Student: Lsr2, from Streptomyces, offers a site where greasy side chains lie among charged ones and an exposed loop backbone. How does a helical minibinder cover the grease while satisfying the polar groups?

The target sequence is MARMTRTVIDYTDDMTGLPIDECDVDKLFFSIDGASFKMDTHSDLANEIRELLARAAANAEQVYYQPQAPAPTPRKRTNPERSRLLKIIRNWAKTNNLPCTDTGRIPHDIVTAFRKANPGVDMKPYDQS

The starting binder is SELEEFARDLAAFLRRLRRMIDEREKRATSGKLRENVRNNKAVYAAFYREYERVMAKVARENQ

Predicted structure:
């Protein structure tokens, strides 16, 4: 019987100290209160931190009037065609029992499979960033 | 209000983060582990200052 030696890369969460499976590790980079941070953490915790930061930004705008800048704010620039397409791809992945998060980047393998299964779908909104 | 909910969620996150930092500090036996704890403390301090700003806004809205 053959003996197999494997190199296993074990990630450790920089916030919790707990082990993270390689497919769940997220490289989180953020700034708050003028300080910048970079860490490896579980994608669940990374997303929790991203949501807190998004709420901090939204609450700052909620409390303050935009005094004068007619800023072309990128938040209003969400392409609705792209958003609909991303939702379609995620729902398709869910129906086909493929691992896909509700947010963030859709894995390349899932997009490739979607294109192959759905060749009539216009992918321009996805292909244009 | 959404601001009060945010303050509650920040407070809960800070308590959880503080617990994790304290546990890791007890177990930090190497320079690398101590550096991780120091960085976590910096994250905590930054989120704590954000929490203070949110609480000040809550206090103004309740007047």
């Amino acid at each position: 019987m053959a003996r197999m030696t494997r190199t296993v890369i074990d990630y450790t969460d920089d916030m919790t100290g707990l082990p993270i499976d390689e497919c769940d590790v997220d490289k989180l980079f953020f700034s708050i209160d003028g300080a910048s941070f970079k860490m490896d953490t579980h994608s669940d915790l990374a997303n929790e931190i991203r949501e807190l930061l998004a709420r901090a930004a939204a609450n700052a705008e909620q409390v303050y009037y935009q005094p004068q800048a007619p800023a072309p704010t990128p938040r209003k620039r969400t392409n609705p065609e792209r958003s609909r397409l991303l939702k379609i791809i995620r729902n398709w992945a869910k129906t086909n029992n493929l691992p896909c998060t509700d947010t963030g980047r859709i894995p390349h393998d899932i997009v490739t499979a979607f294109r192959k299964a759905n060749p009539g779908v216009d992918m321009k909104p996805y292909d244009q960033s | 209000s959404e601001l009060e909910e945010f303050a509650r969620d920040l407070a809960a996150f800070l308590r959880r983060l503080r617990r994790m930092i304290d546990e890791r500090e007890k177990r930090a036996t190497s320079g690398k582990l101590r550096e991780n704890v120091r960085n976590n403390k910096a994250v905590y301090a930054a989120f704590y200052r954000e929490y203070e700003r949110v609480m000040a806004k809550v206090a103004r809205e309740n007047q």

Tutor: We can ask that of each mutant, comparing it with the best design so far. All structures and outcomes here are predicted, not measured.

Student: Binder F13 rests on target I49 and L52, M20 on target T16, and E50 on target I32 and A56. With F13I, M20Y and E50M, does the binder hold on differently?

Tutor: Yes, it is predicted to lose much of its hold, and no reliable pose emerges. Isoleucine may not fill the ring's space, but three changes share the blame.

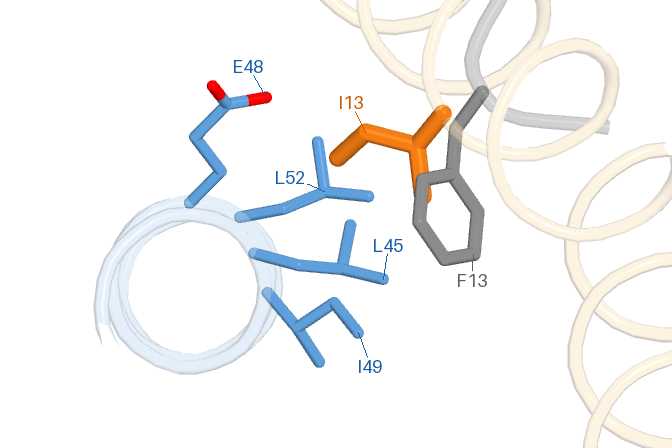
F13I near target L45, E48, I49 and L52, with the old side chain gray, the new one orange and target residues blue. In every panel, a dashed line is a polar contact in that particular model; some don't hold up in repeat predictions, and the text doesn't count them.

Student: Binder R24 hydrogen-bonds to the target's D14 backbone and touches T16 and G17. N40 bonds to the target's D14 and M15 backbone and touches M15. True or false: R24L with N40A favors binding.

Tutor: False; predicted binding weakens. L24 touches only target T16, and A40 only M15. Neither side chain can hydrogen-bond, which probably outweighs the contacts gained elsewhere.

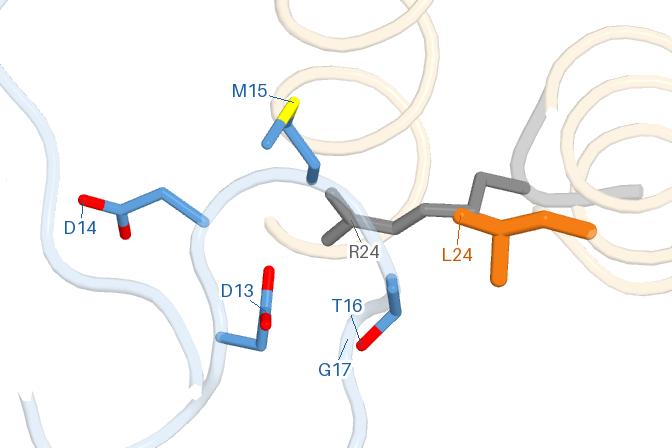
R24L beside target residues D13 to G17.

Student: What about N40M, at that same loop, with R53N, where the arginine pairs with target D33?

Tutor: Predicted binding weakens sharply, leaving no trustworthy pose. Methionine lacks the amide and asparagine lacks the charge, so either loss could matter.

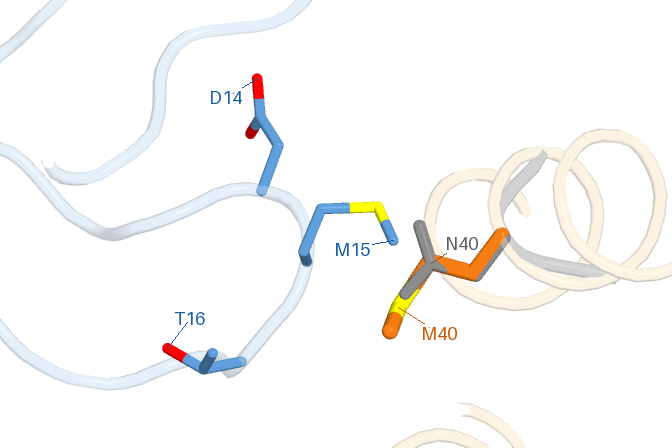
N40M laid onto the earlier pose, near target D14, M15 and T16.

Student: F13M and R24L alter the ring on target I49 and L52 and the arginine at the loop. Does the grip change?

Tutor: Yes, it is modelled as far weaker, with the pose uncertain. R24L kept a pose earlier, so I suspect the loss of F13's ring.

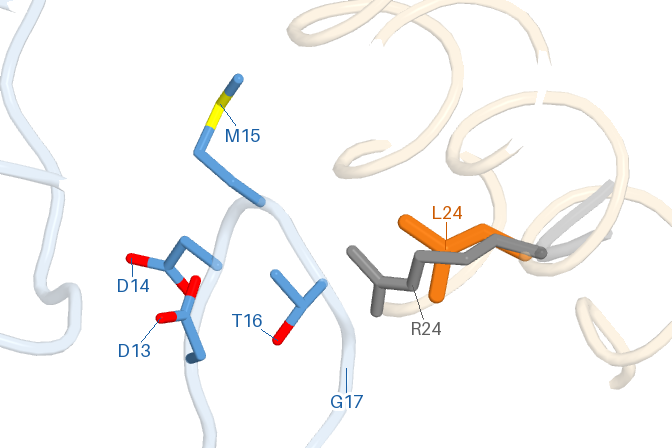
R24L laid onto the earlier pose, beside target D13 to G17.

Student: Binder F6 covers target L52, R55 and A56. True or false: F6L, with N40M at the loop, favors binding.

Tutor: False; the prediction is much worse. L6 reaches only target R55, while M40 touches M15 without the backbone bonds. Either could be responsible.

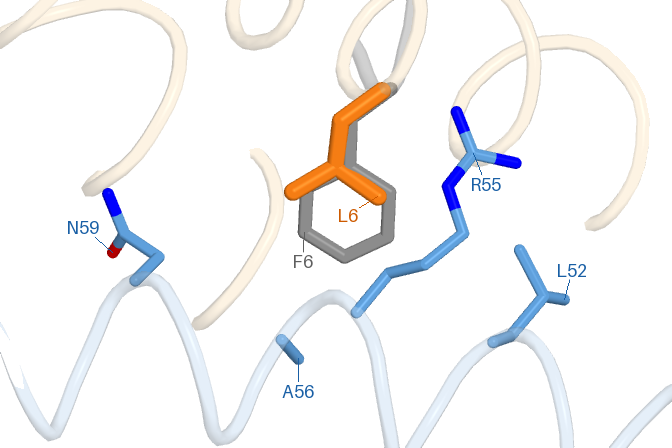
F6L near target L52, R55, A56 and N59.

Student: Binder E2 grazes target R55, D9 forms a salt bridge with it, and L17 touches target M15. What do E2D, D9R and L17N do?

Tutor: They greatly weaken predicted binding, and no dependable pose remains. Plausibly R9 repels target R55, and polar N17 suits methionine poorly.

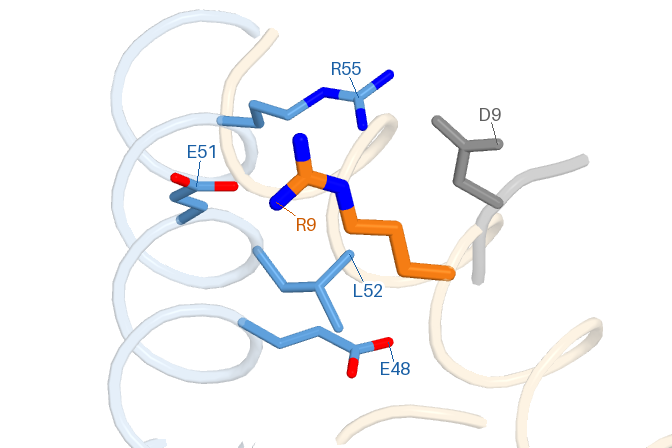
D9R laid onto the earlier pose, near target E48, E51, L52 and R55.

Student: E2Y, N40V and E50R change the residues by target R55, the loop, and I32 and A56, respectively. Is the hold different?

Tutor: Yes, the computed hold is far poorer. Y2 only brushes the target, and V40 loses the backbone bonds, a likely cost. R50 pairs with target D33, but binder R49 gives up that same bridge.

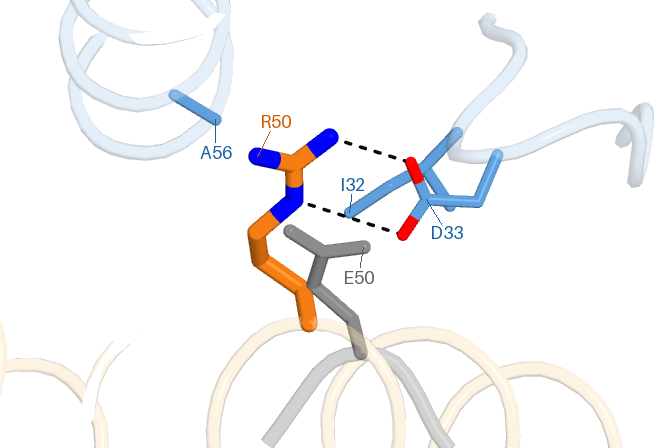
E50R near target I32, D33 and A56.

Student: Binder F6 covers target L52, R55 and A56, R24 bonds to the loop, and N36 grazes target D14. True or false: F6L, R24Y and N36Q favor binding.

Tutor: True, as predicted, and this becomes the best design so far. Y24 lies across target M15, T16 and G17, and Q36 rests on D14. L6 touches only target R55, but binder L10 now reaches L52. Broader loop coverage may help, though no single mutation can take the credit. Since F6L is tolerated here, N40M looks the likelier culprit in their earlier pairing.

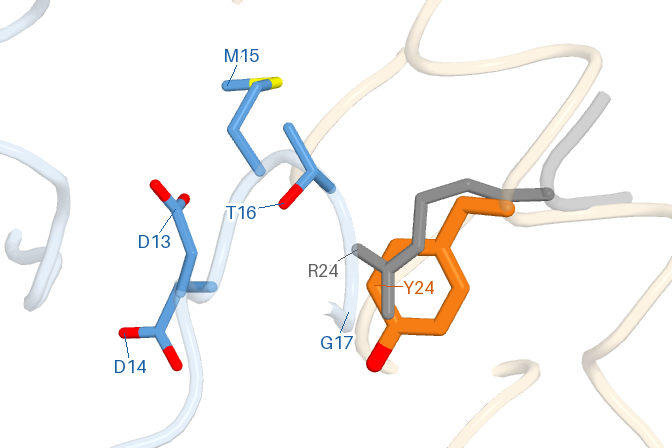
R24Y beside target D13 to G17.

Student: In this new design, L10 touches target L52, and R27 bonds to the target's T16 backbone. What do L10V and R27K do?

Tutor: They weaken predicted binding. V10 hardly reaches target L52, perhaps being too short, and K27 makes no lasting contact.

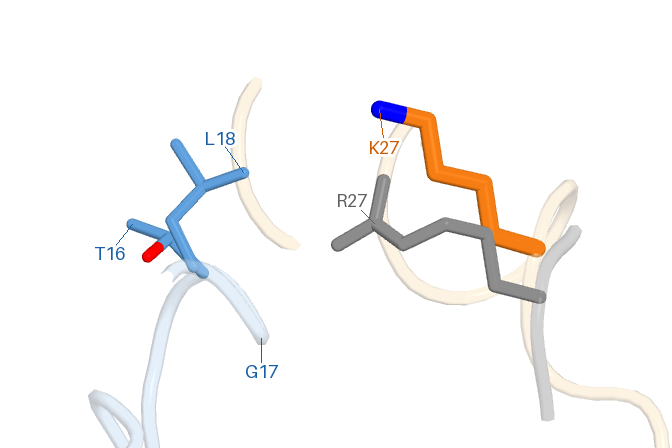
R27K near target T16, G17 and L18.

Student: Binder E5 grazes target R55, L6 leans on it, and N40 bonds to the loop. Do E5D, L6V and N40F change the hold?

Tutor: Yes, a large loss is predicted, without a credible pose. Phenylalanine cannot make N40's bonds, and aspartate and valine are both poorer helix formers than the residues they replace.

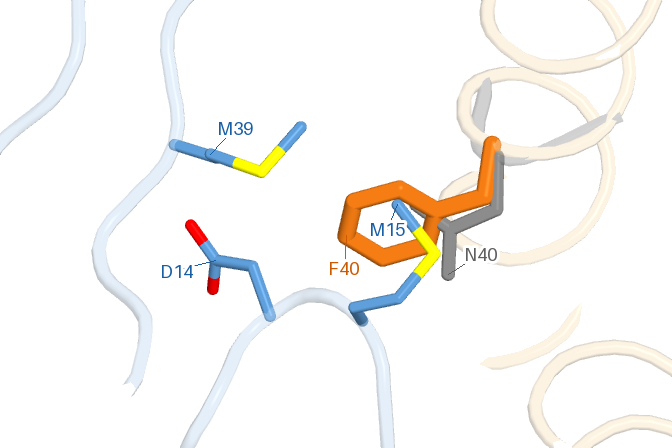
N40F laid onto the earlier pose, near target D14, M15 and M39.

Student: Binder A42 touches target F37, and R53 pairs with target D33. True or false: A42L with R53H favors binding.

Tutor: False; predicted binding is about the same, so we keep neither. L42 still touches target F37, and H53 hydrogen-bonds to D33, which may substitute for the salt bridge.

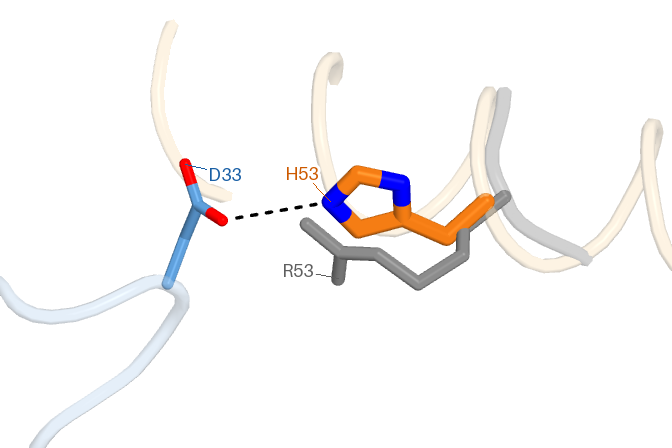
R53H beside target D33.

Student: Binder R16 pairs with target E48, R27 bonds to the T16 backbone, and V43 sits on target F30, F37 and M39. What do R16E, R27E and V43I do?

Tutor: Nothing notable in the prediction, and none is kept. Both glutamates lose steady contact, while I43 stays on target F30 and F37. The arginines seem dispensable, unless I43 compensates. That points toward L10V as the earlier problem, more than R27K.

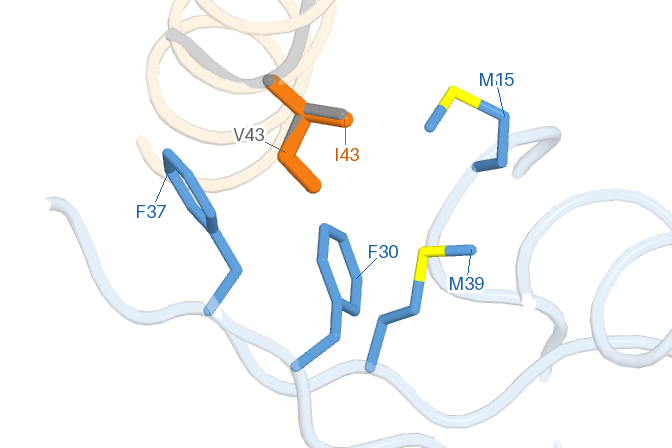
V43I near target M15, F30, F37 and M39.

Student: Binder L17 touches target M15, N40 bonds to the loop, and V43 sits on the aromatic patch. With L17M, N40M and V43K, does the grip differ?

Tutor: Yes, it is expected to fall steeply, and the pose is unresolved. Burying lysine against phenylalanines is probably costly, and N40's amide is gone again.

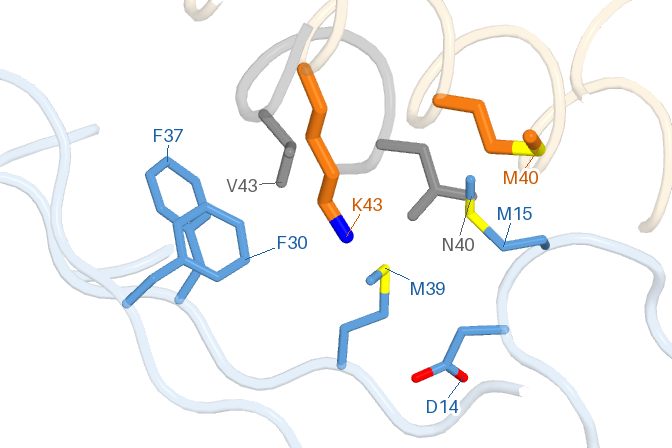
V43K and N40M near target D14, M15, F30, F37 and M39.

Student: V43 sits on that patch, and E50 lies against target I32 and A56. True or false: V43I with E50I favors binding.

Tutor: True by prediction, giving a new best design so far. I43 covers target F30 and F37, I50 touches I32 and E61, and binder R53 now rests on E61 too. Replacing an acid beside greasy I32 and acidic D33 and E61 plausibly helps, though neither mutation appears alone.

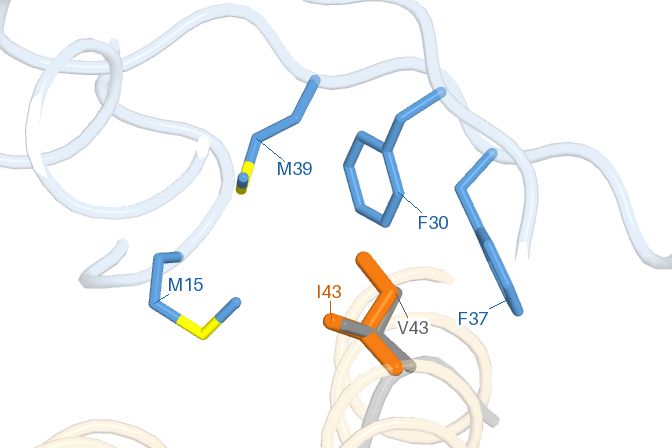
V43I beside target M15, F30, F37 and M39.

Student: Binder L6 leans on target R55, and M20 on target M15 and T16. What do L6H and M20I do?

Tutor: Predicted binding weakens. H6 adds contact with target L52 and a bond to the A56 backbone, and I20 keeps both partners, so the local contacts don't explain it. Packing lost elsewhere, on target M15 and E61, might.

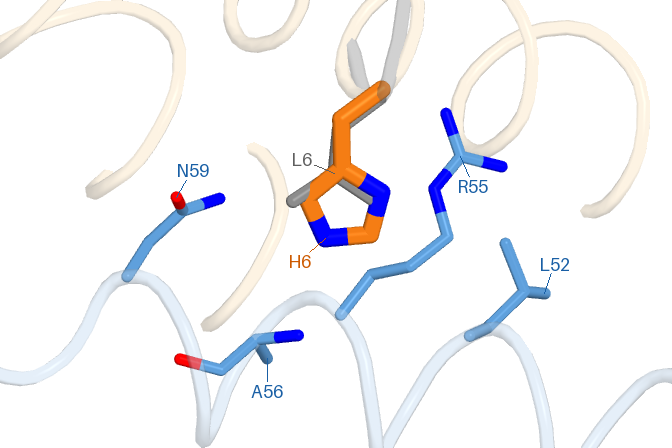
L6H near target L52, R55, A56 and N59.

Student: L6G and R16P replace the residues touching target R55 and E48. Does the binder hold on differently?

Tutor: Yes, far more weakly in the model, with no convincing pose. Glycine and proline both tend to destabilize helices, so the first helix itself may suffer.

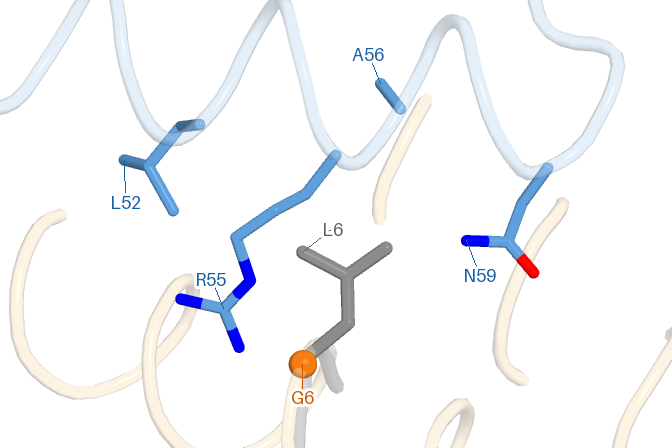
L6G laid onto the earlier pose, near target L52, R55, A56 and N59.

Student: Which design is best overall?

Tutor: The one carrying F6L, R24Y, N36Q, V43I and E50I. It is predicted to bind better than the start, with a confidently modelled interface.

Its sequence is SELEELARDLAAFLRRLRRMIDEYEKRATSGKLREQVRNNKAIYAAFYRIYERVMAKVARENQ

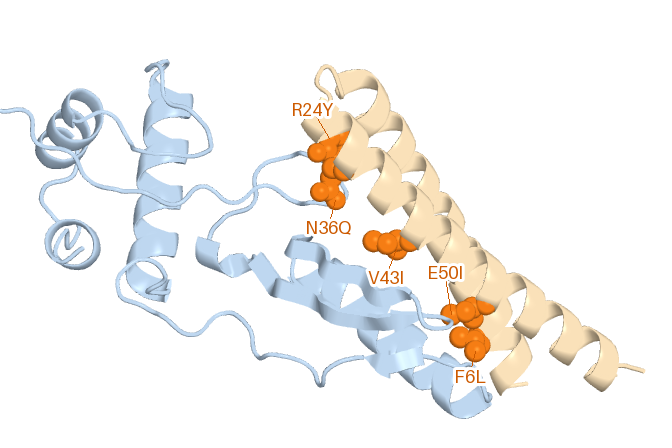
The final complex, with the target pale blue, the binder pale orange and the side chains changed from the start as orange spheres.

Student: So what does this target want?

Tutor: The predictions favor a nonpolar core: binder L10 and F13 on target L52, and I43, F47 and I50 over the patch formed by target F30, I32 and F37. At the target's D14 to G17 loop, they favor broad packing from binder L17, M20 and Y24, with N40's amide bonding to the backbone. Every mutant lacking N40 or F13 fares worse, although each also carries other changes.

Around the rim, they favor an acid at binder position 9 facing target R55, and hydrogen-bond donors facing target D33, while binder R16 and R27 appear more negotiable. They disfavor shrinking the core side chains, putting a charge on the aromatic patch, and placing glycine or proline within a helix.